Shaping a minibinder for a staphylococcal DUF2922 protein

How do you cover a surface where greasy side chains sit among polar amides and exposed backbone? A binder has to fit the former while making up for the water it strips from the latter. That is the problem posed by this site on a DUF2922 domain-containing protein from Staphylococcus, which spans helix, strand and loop.

Target sequence: MPKTLELVFKTADNKNARLQVPNIVATTDADHVKEAMNNLIALKILNPTTGLPVKAIAAYLIDKSTTAIFEEK

Starting minibinder, 85 residues: NYLDLSLSPRKQIAILLLGHIAYVMPFRLGDEKAYEEFISKFDFKNPGKTFKKFKNKKAFKDAVKEVKEEQDIEDLEEFLDEALN

A model of the two together, with the target as the first chain:
Amino acid sequence: MPKTLELVFKTADNKNARLQVPNIVATTDADHVKEAMNNLIALKILNPTTGLPVKAIAAYLIDKSTTAIFEEK
Amino acid sequence: NYLDLSLSPRKQIAILLLGHIAYVMPFRLGDEKAYEEFISKFDFKNPGKTFKKFKNKKAFKDAVKEVKEEQDIEDLEEFLDEALN
Repeated sequence: MPKTLELVFKTADNKNARLQVPNIVATTDADHVKEAMNNLIALKILNPTTGLPVKAIAAYLIDKSTTAIFEEK
Repeated sequence: NYLDLSLSPRKQIAILLLGHIAYVMPFRLGDEKAYEEFISKFDFKNPGKTFKKFKNKKAFKDAVKEVKEEQDIEDLEEFLDEALN
């Protein structure tokens, strides 16, 4: 089952910024994820209201499933 | 794979941003159908082709607008076009 990758950054305002990337099917190496996050920081393309991302602090693989209890056609 | 380190950093980041754009379709905009169509047709070997196929679709443009506001990115479409082609 595909998973969602959630990247968590510390910002210049000492808050958290998050970015989610869906449909991850491969095993993800921590060093590869951290390097990608550092490249994202260096590019400085993200500037959310929580502040400019300055440090990679966590990455999570989130496994969600949905089972229909009820659906009408 | 969104995290292919053999790609240039700019192209890798562009692919990650395409993934996040897809994420906002169901989870921010409630459009599960657009998400499923986009993910099913996402070609990681040819991400520029994927971008060109979807860039004019309403659901994609709405998701791009959401990400531009969320992340304060003025030139997201230009960045994607340049980095993916």

None of these binders has been made or assayed; structures and outcomes alike are computed. Each step mutates the template, meaning the best design so far, and is compared with it.

Step 1. What does F27E do in binder helix 1, where Phe27 has no lasting contact with the target? Prediction: It is expected to stabilize the complex, and it enters the template. Glu27 finds no steady partner either, so contacts don't explain the gain; a charge may suit an exposed spot.

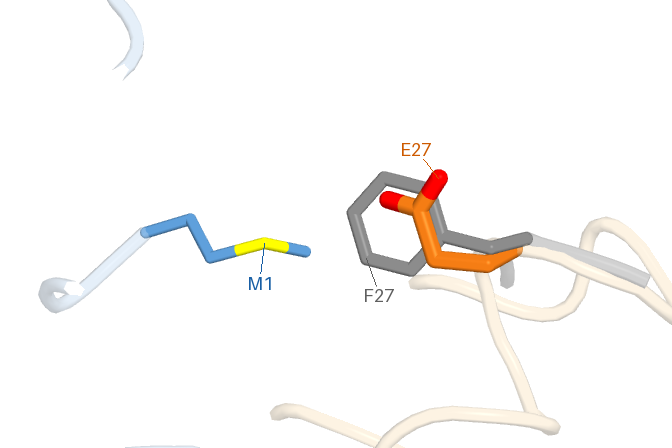
F27E and target Met1, with the old side chain gray, the new one orange and the target's residues blue. Each close-up shows one of several predicted models, with close polar atoms joined by dashes; the description keeps to bonds found in a majority of the models.

Step 2. Binder Leu16, in helix 1, grazes target Val21, Ala36 and Leu40. How does L16Y fare? Prediction: Computed affinity decreases sharply, so leucine stays. The variant cannot be placed reliably on the target, perhaps because tyrosine needs more room.

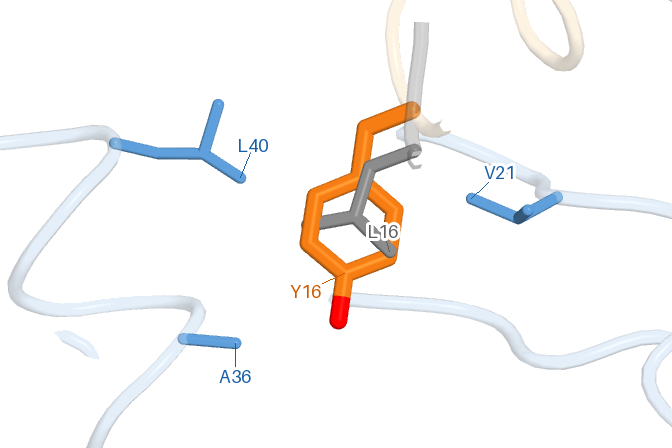
L16Y with target Val21, Ala36 and Leu40.

Step 3. What if E27M replaces the binder's unpartnered Glu27? Prediction: Modelled binding is much weaker, and glutamate remains. Met27 makes no steady contact, while binder Tyr2 loses its hydrogen bond to the backbone of target Pro22. The effect may be indirect.

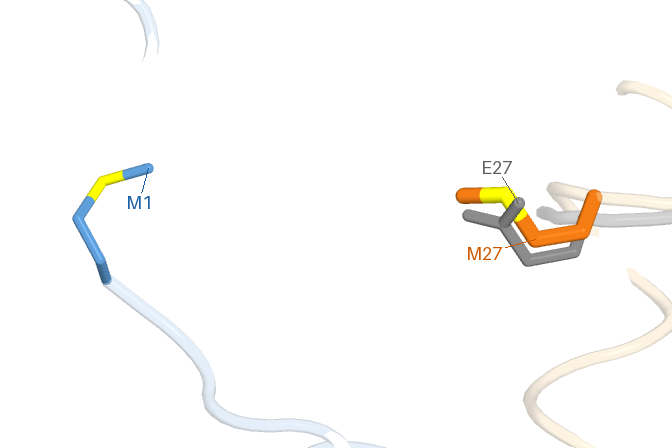
E27M with target Met1.

Step 4. Binder Ile73 rests against target Ile45 from a loop. What comes of trimming it with I73V? Prediction: The mutation is computed to be neutral and is not kept. Val73 meets target Ile45 and Leu46, apparently doing a similar hydrophobic job. A hydrogen bond forms between binder Gln12 and target Asn39, while that between binder Asp72 and target Asn47 disappears.

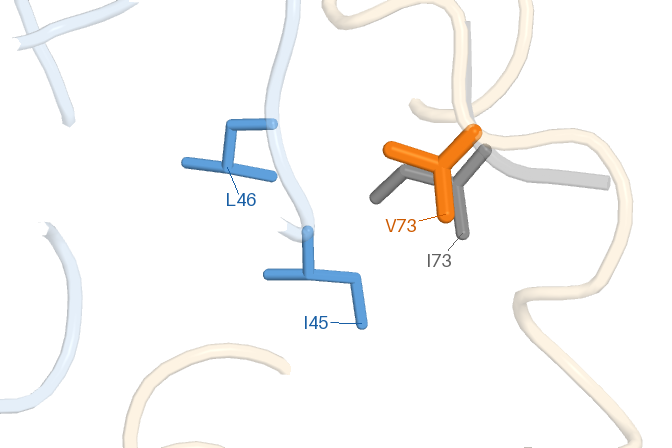
I73V beside target Ile45 and Leu46.

Step 5. In the binder's loops, Leu5 lies against target His32 and Glu35, and Asp72 hydrogen-bonds to target Asn47. What do L5P and D72G do together? Prediction: The variant is expected to bind more tightly, and both mutations are kept. Pro5 retains target His32, and Gly72 skims target Ile45, Asn47 and Pro48. Binder Gln71 trades target Leu46 for Leu19 and a hydrogen bond to the Arg18 backbone, while binder Ile73 picks up Leu46. The loops may settle better, though neither mutation can be credited alone.

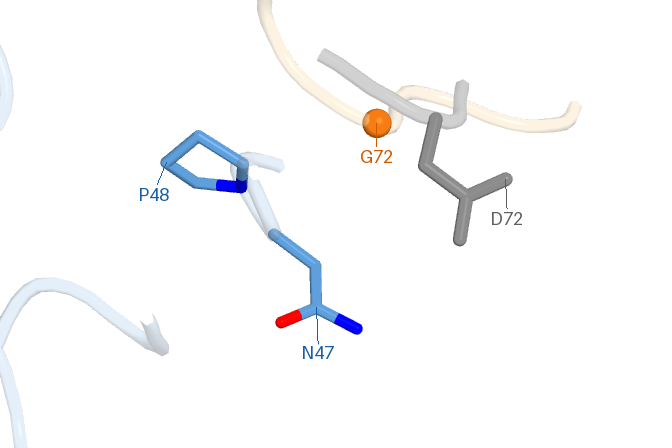
D72G beside target Asn47 and Pro48.

Step 6. In binder helix 1, Leu17 brushes target Leu19 and Ile45, and Tyr23 covers target Thr4, Gln20 and Pro22. What about L17I with Y23V? Prediction: Computed affinity decreases steeply, and the pair is dropped. Ile17 meets target Ile45; Val23 contacts target Gln20, Val21 and Pro22 but misses Thr4, and other contacts shift. Losing the broad ring is a plausible cause, but it is not isolated.

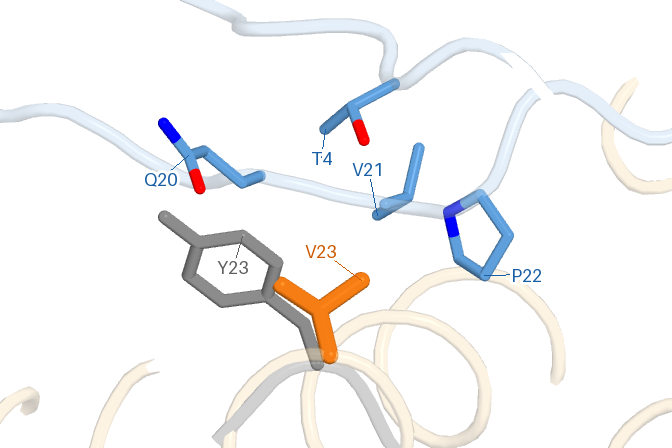
Y23V with target Thr4, Gln20, Val21 and Pro22.

Step 7. Binder Gly72 lightly touches target Ile45, Asn47 and Pro48, and binder Ile73 sits on target Ile45 and Leu46. How do G72M and I73K affect this loop? Prediction: Together they are expected to destabilize the complex greatly, and neither is kept. No reliable bound arrangement emerges. Lost glycine flexibility or a charge against hydrophobic residues could be responsible.

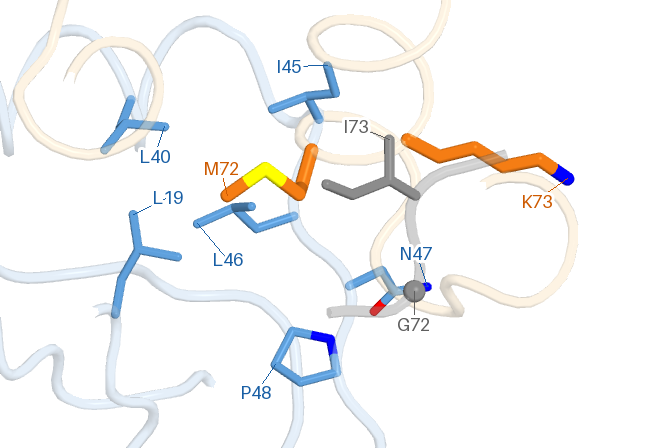
G72M and I73K laid onto the earlier design's pose, near target Ile45, Leu46, Asn47 and Pro48.

Step 8. In the current template, binder Glu27 forms a salt bridge with target Lys64. What follows from E27L? Prediction: Modelled binding is weaker, so the template stands. Leu27 has no persistent contact and cannot pair with lysine. Phenylalanine, methionine and leucine all trail glutamate, suggesting that an acid suits this position better than a hydrophobe.

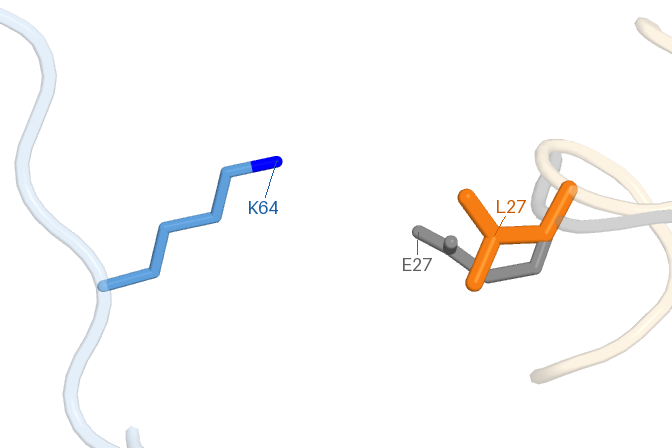
E27L with target Lys64.

Step 9. Binder Ile13, in helix 1, nestles against Asn39, Leu40 and Leu43 on the target's helix. Does I13V matter? Prediction: Computed affinity increases, and Val13 joins the template. It keeps the same partners, while binder Arg10 gains target Leu43, binder Gln12 hydrogen-bonds to target Asn39, and binder Gln71 regains target Leu46. The smaller side chain may let the helices seat more closely.

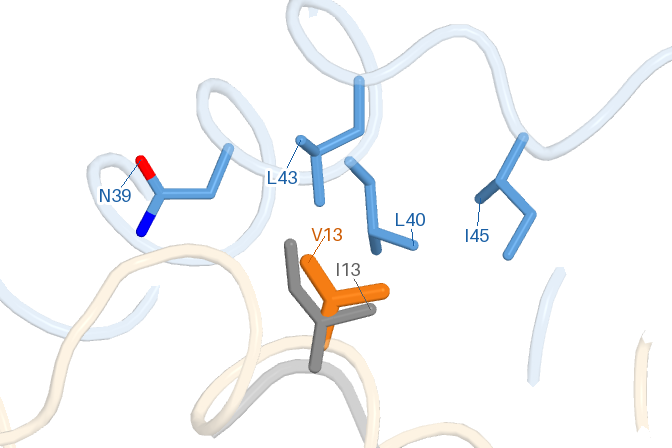
I13V among target Asn39, Leu40, Leu43 and Ile45.

Step 10. From helix 1, binder His20 contacts target Leu19 and hydrogen-bonds to the backbone of target Gln20. What does H20Q change? Prediction: It is expected to be deleterious, so histidine stays. The glutamine keeps the Leu19 contact but lacks the hydrogen bond, and nearby packing shifts. Histidine's rigid ring probably presents its polar group better to the strand.

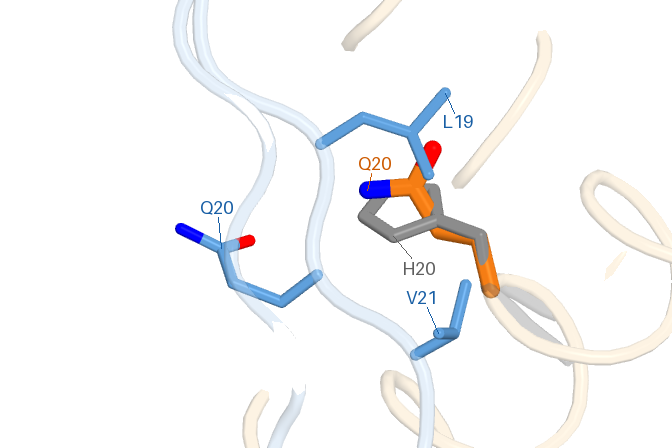
H20Q beside target Leu19, Gln20 and Val21.

Step 11. Binder Leu16 now leans on target Val21. What is the effect of L16D? Prediction: The variant is modelled to bind more weakly and is set aside. Asp16 only grazes target Val21, Val25, Ala26 and Ala36, and binder Tyr2 loses target Val21 and Pro22. New contacts elsewhere apparently cannot offset placing a charge in nonpolar surroundings.

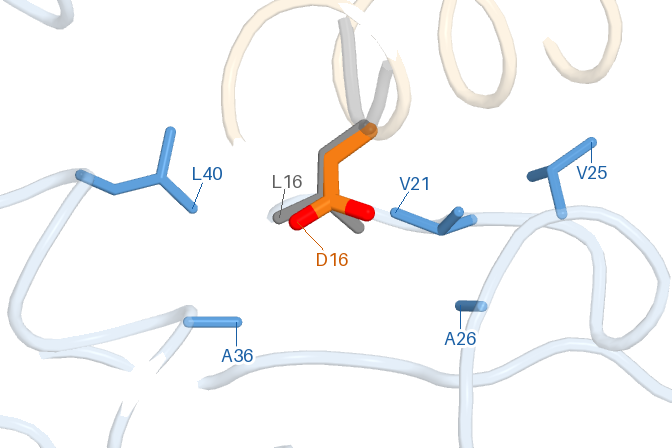
L16D with target Val21, Val25, Ala26, Ala36 and Leu40.

Step 12. Binder Arg10, in helix 1, lies against target Leu43. How does R10K compare? Prediction: Computed binding is about the same, and arginine is retained. Lys10 hardly reaches Leu43, suggesting that this contact contributes little.

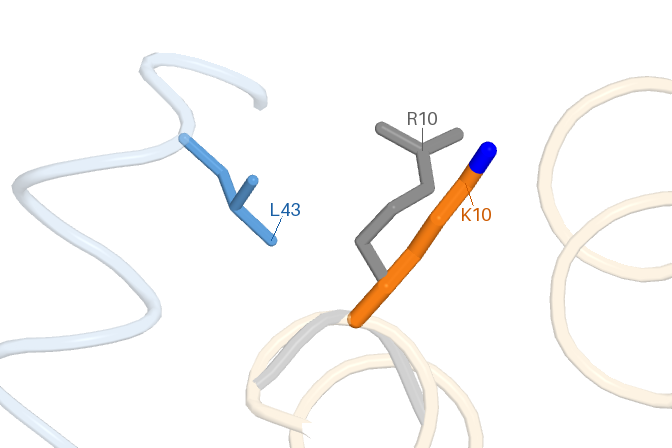
R10K beside target Leu43.

Step 13. Binder Tyr23 spans target Thr4, Gln20 and Pro22, while binder Ile39, in helix 2, meets target Asn23. What happens with Y23S and I39L? Prediction: Modelled binding is far weaker, and both are discarded. Ser23 keeps only target Pro22, Leu39 just brushes target Asn23, and binder Tyr2 no longer packs against Pro22. Suspicion again falls on losing the Tyr23 ring, though I39L may contribute.

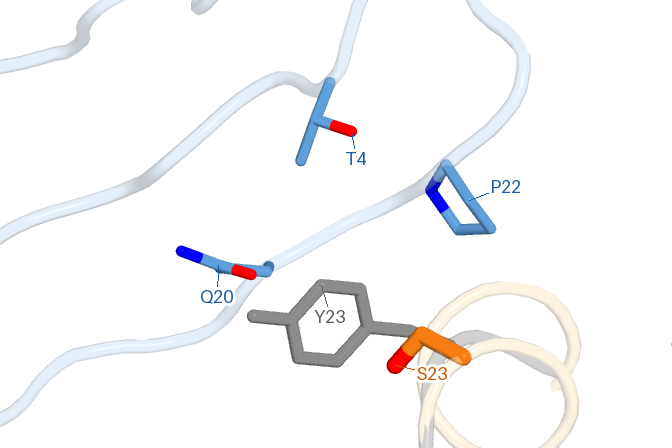
Y23S with target Thr4, Gln20 and Pro22.

Step 14. Binder Gln71, in helix 4, contacts target Leu19 and Leu46 and hydrogen-bonds to the target backbone at Arg18 and Asn47. Where does Q71F lead? Prediction: It is expected to be neutral, leaving the template unchanged. Phe71 keeps both leucines and the backbone-to-backbone bond with Asn47, and adds target Pro48. That packing may balance losing the Arg18 bond and binder Ile73's contact with Leu46.

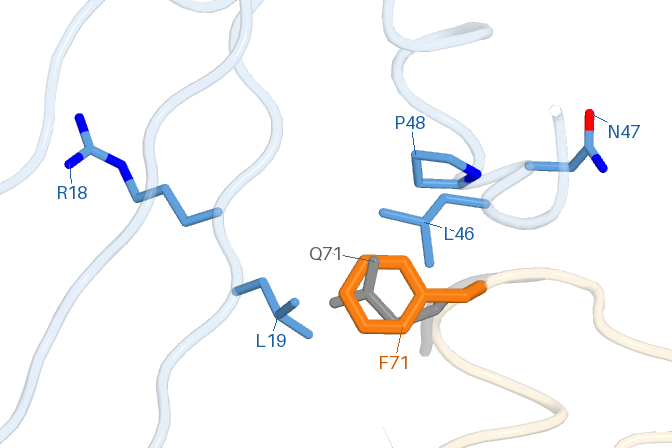
Q71F among target Arg18, Leu19, Leu46, Asn47 and Pro48.

Step 15. Binder Pro9, early in helix 1, touches target Asn39. What does P9S bring? Prediction: Computed affinity is essentially unchanged, and proline stays. Ser9 makes the same contact, so the ring seems dispensable.

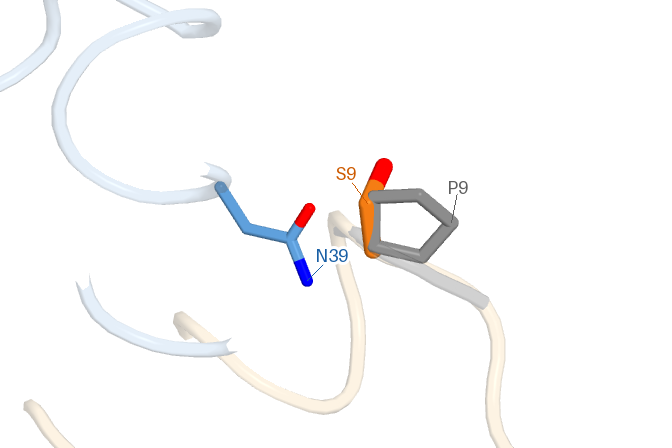
P9S beside target Asn39.

Step 16. How does I73H play out where the binder's loop meets target Ile45 and Leu46 through Ile73? Prediction: It is modelled to destabilize the complex and is not adopted. His73 reaches the same residues, but binder Leu16 loses target Val21. Since valine is tolerated, this patch probably prefers an aliphatic side chain to a polar ring.

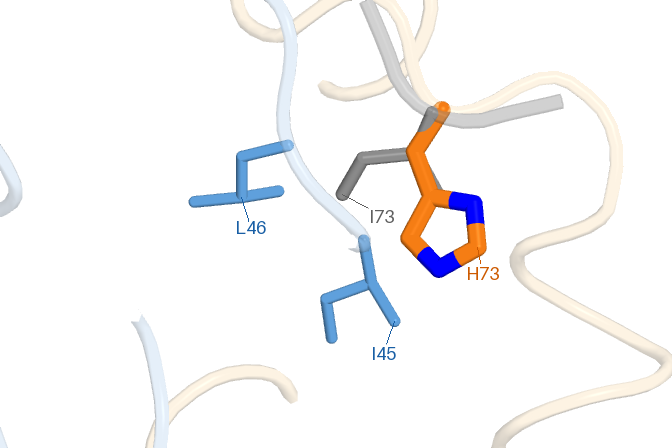
I73H beside target Ile45 and Leu46.

Step 17. What if L16F puts a nonpolar ring where binder Leu16 meets target Val21? Prediction: Computed affinity decreases, so leucine remains. Phe16 reaches target Leu7, Val21, Ala26 and Ala36, but binder Tyr2 loses its hold on target Pro22, and binder Leu3 leaves target Val33. The added bulk may dislodge the binder's N-terminal loop.

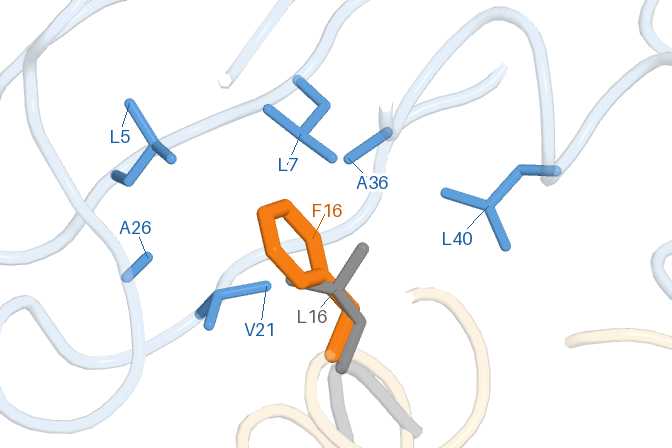
L16F among target Leu5, Leu7, Val21, Ala26, Ala36 and Leu40.

The best design overall carries L5P, I13V, F27E and D72G. It has a confidently modelled interface and is predicted to bind much more tightly than the start.

Final sequence: NYLDPSLSPRKQVAILLLGHIAYVMPERLGDEKAYEEFISKFDFKNPGKTFKKFKNKKAFKDAVKEVKEEQGIEDLEEFLDEALN

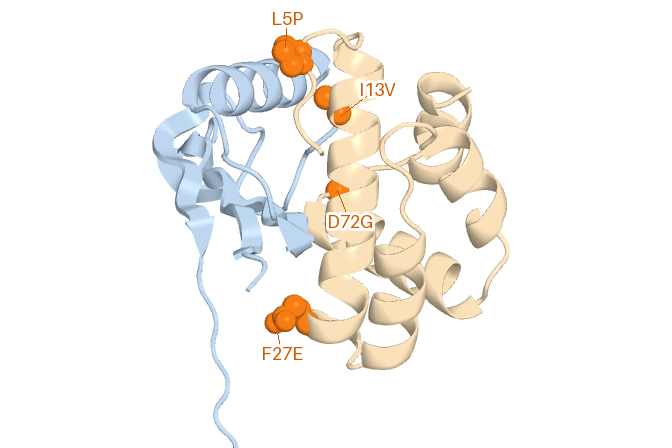
The final complex, with the target pale blue, the binder pale orange and side chains that differ from the start as orange spheres.

So what does this target want? Along binder helix 1, the predictions favor modest aliphatic side chains: valine at 13 against target Asn39, Leu40 and Leu43, and leucine at 16 against target Val21. They favor binder His20 bonding to the target's strand backbone and Glu27 within reach of target Lys64. Binder Tyr23 over target Thr4, Gln20 and Pro22 also looks valuable, though the evidence comes from paired mutations. So does binder Tyr2, whose grip on target Pro22 slips in several variants with weaker predicted binding.

At the target's Ile45 and Leu46 loop, the predictions favor isoleucine or valine at binder position 73, with Gly72 and Pro5 supported only as a pair. Binder positions 9, 10 and 71 allow some latitude. The predictions argue against aromatic or acidic side chains at 16, glutamine at 20, hydrophobes at 27 and histidine at 73, and they suggest caution about shrinking Tyr23 or putting a charge at 73.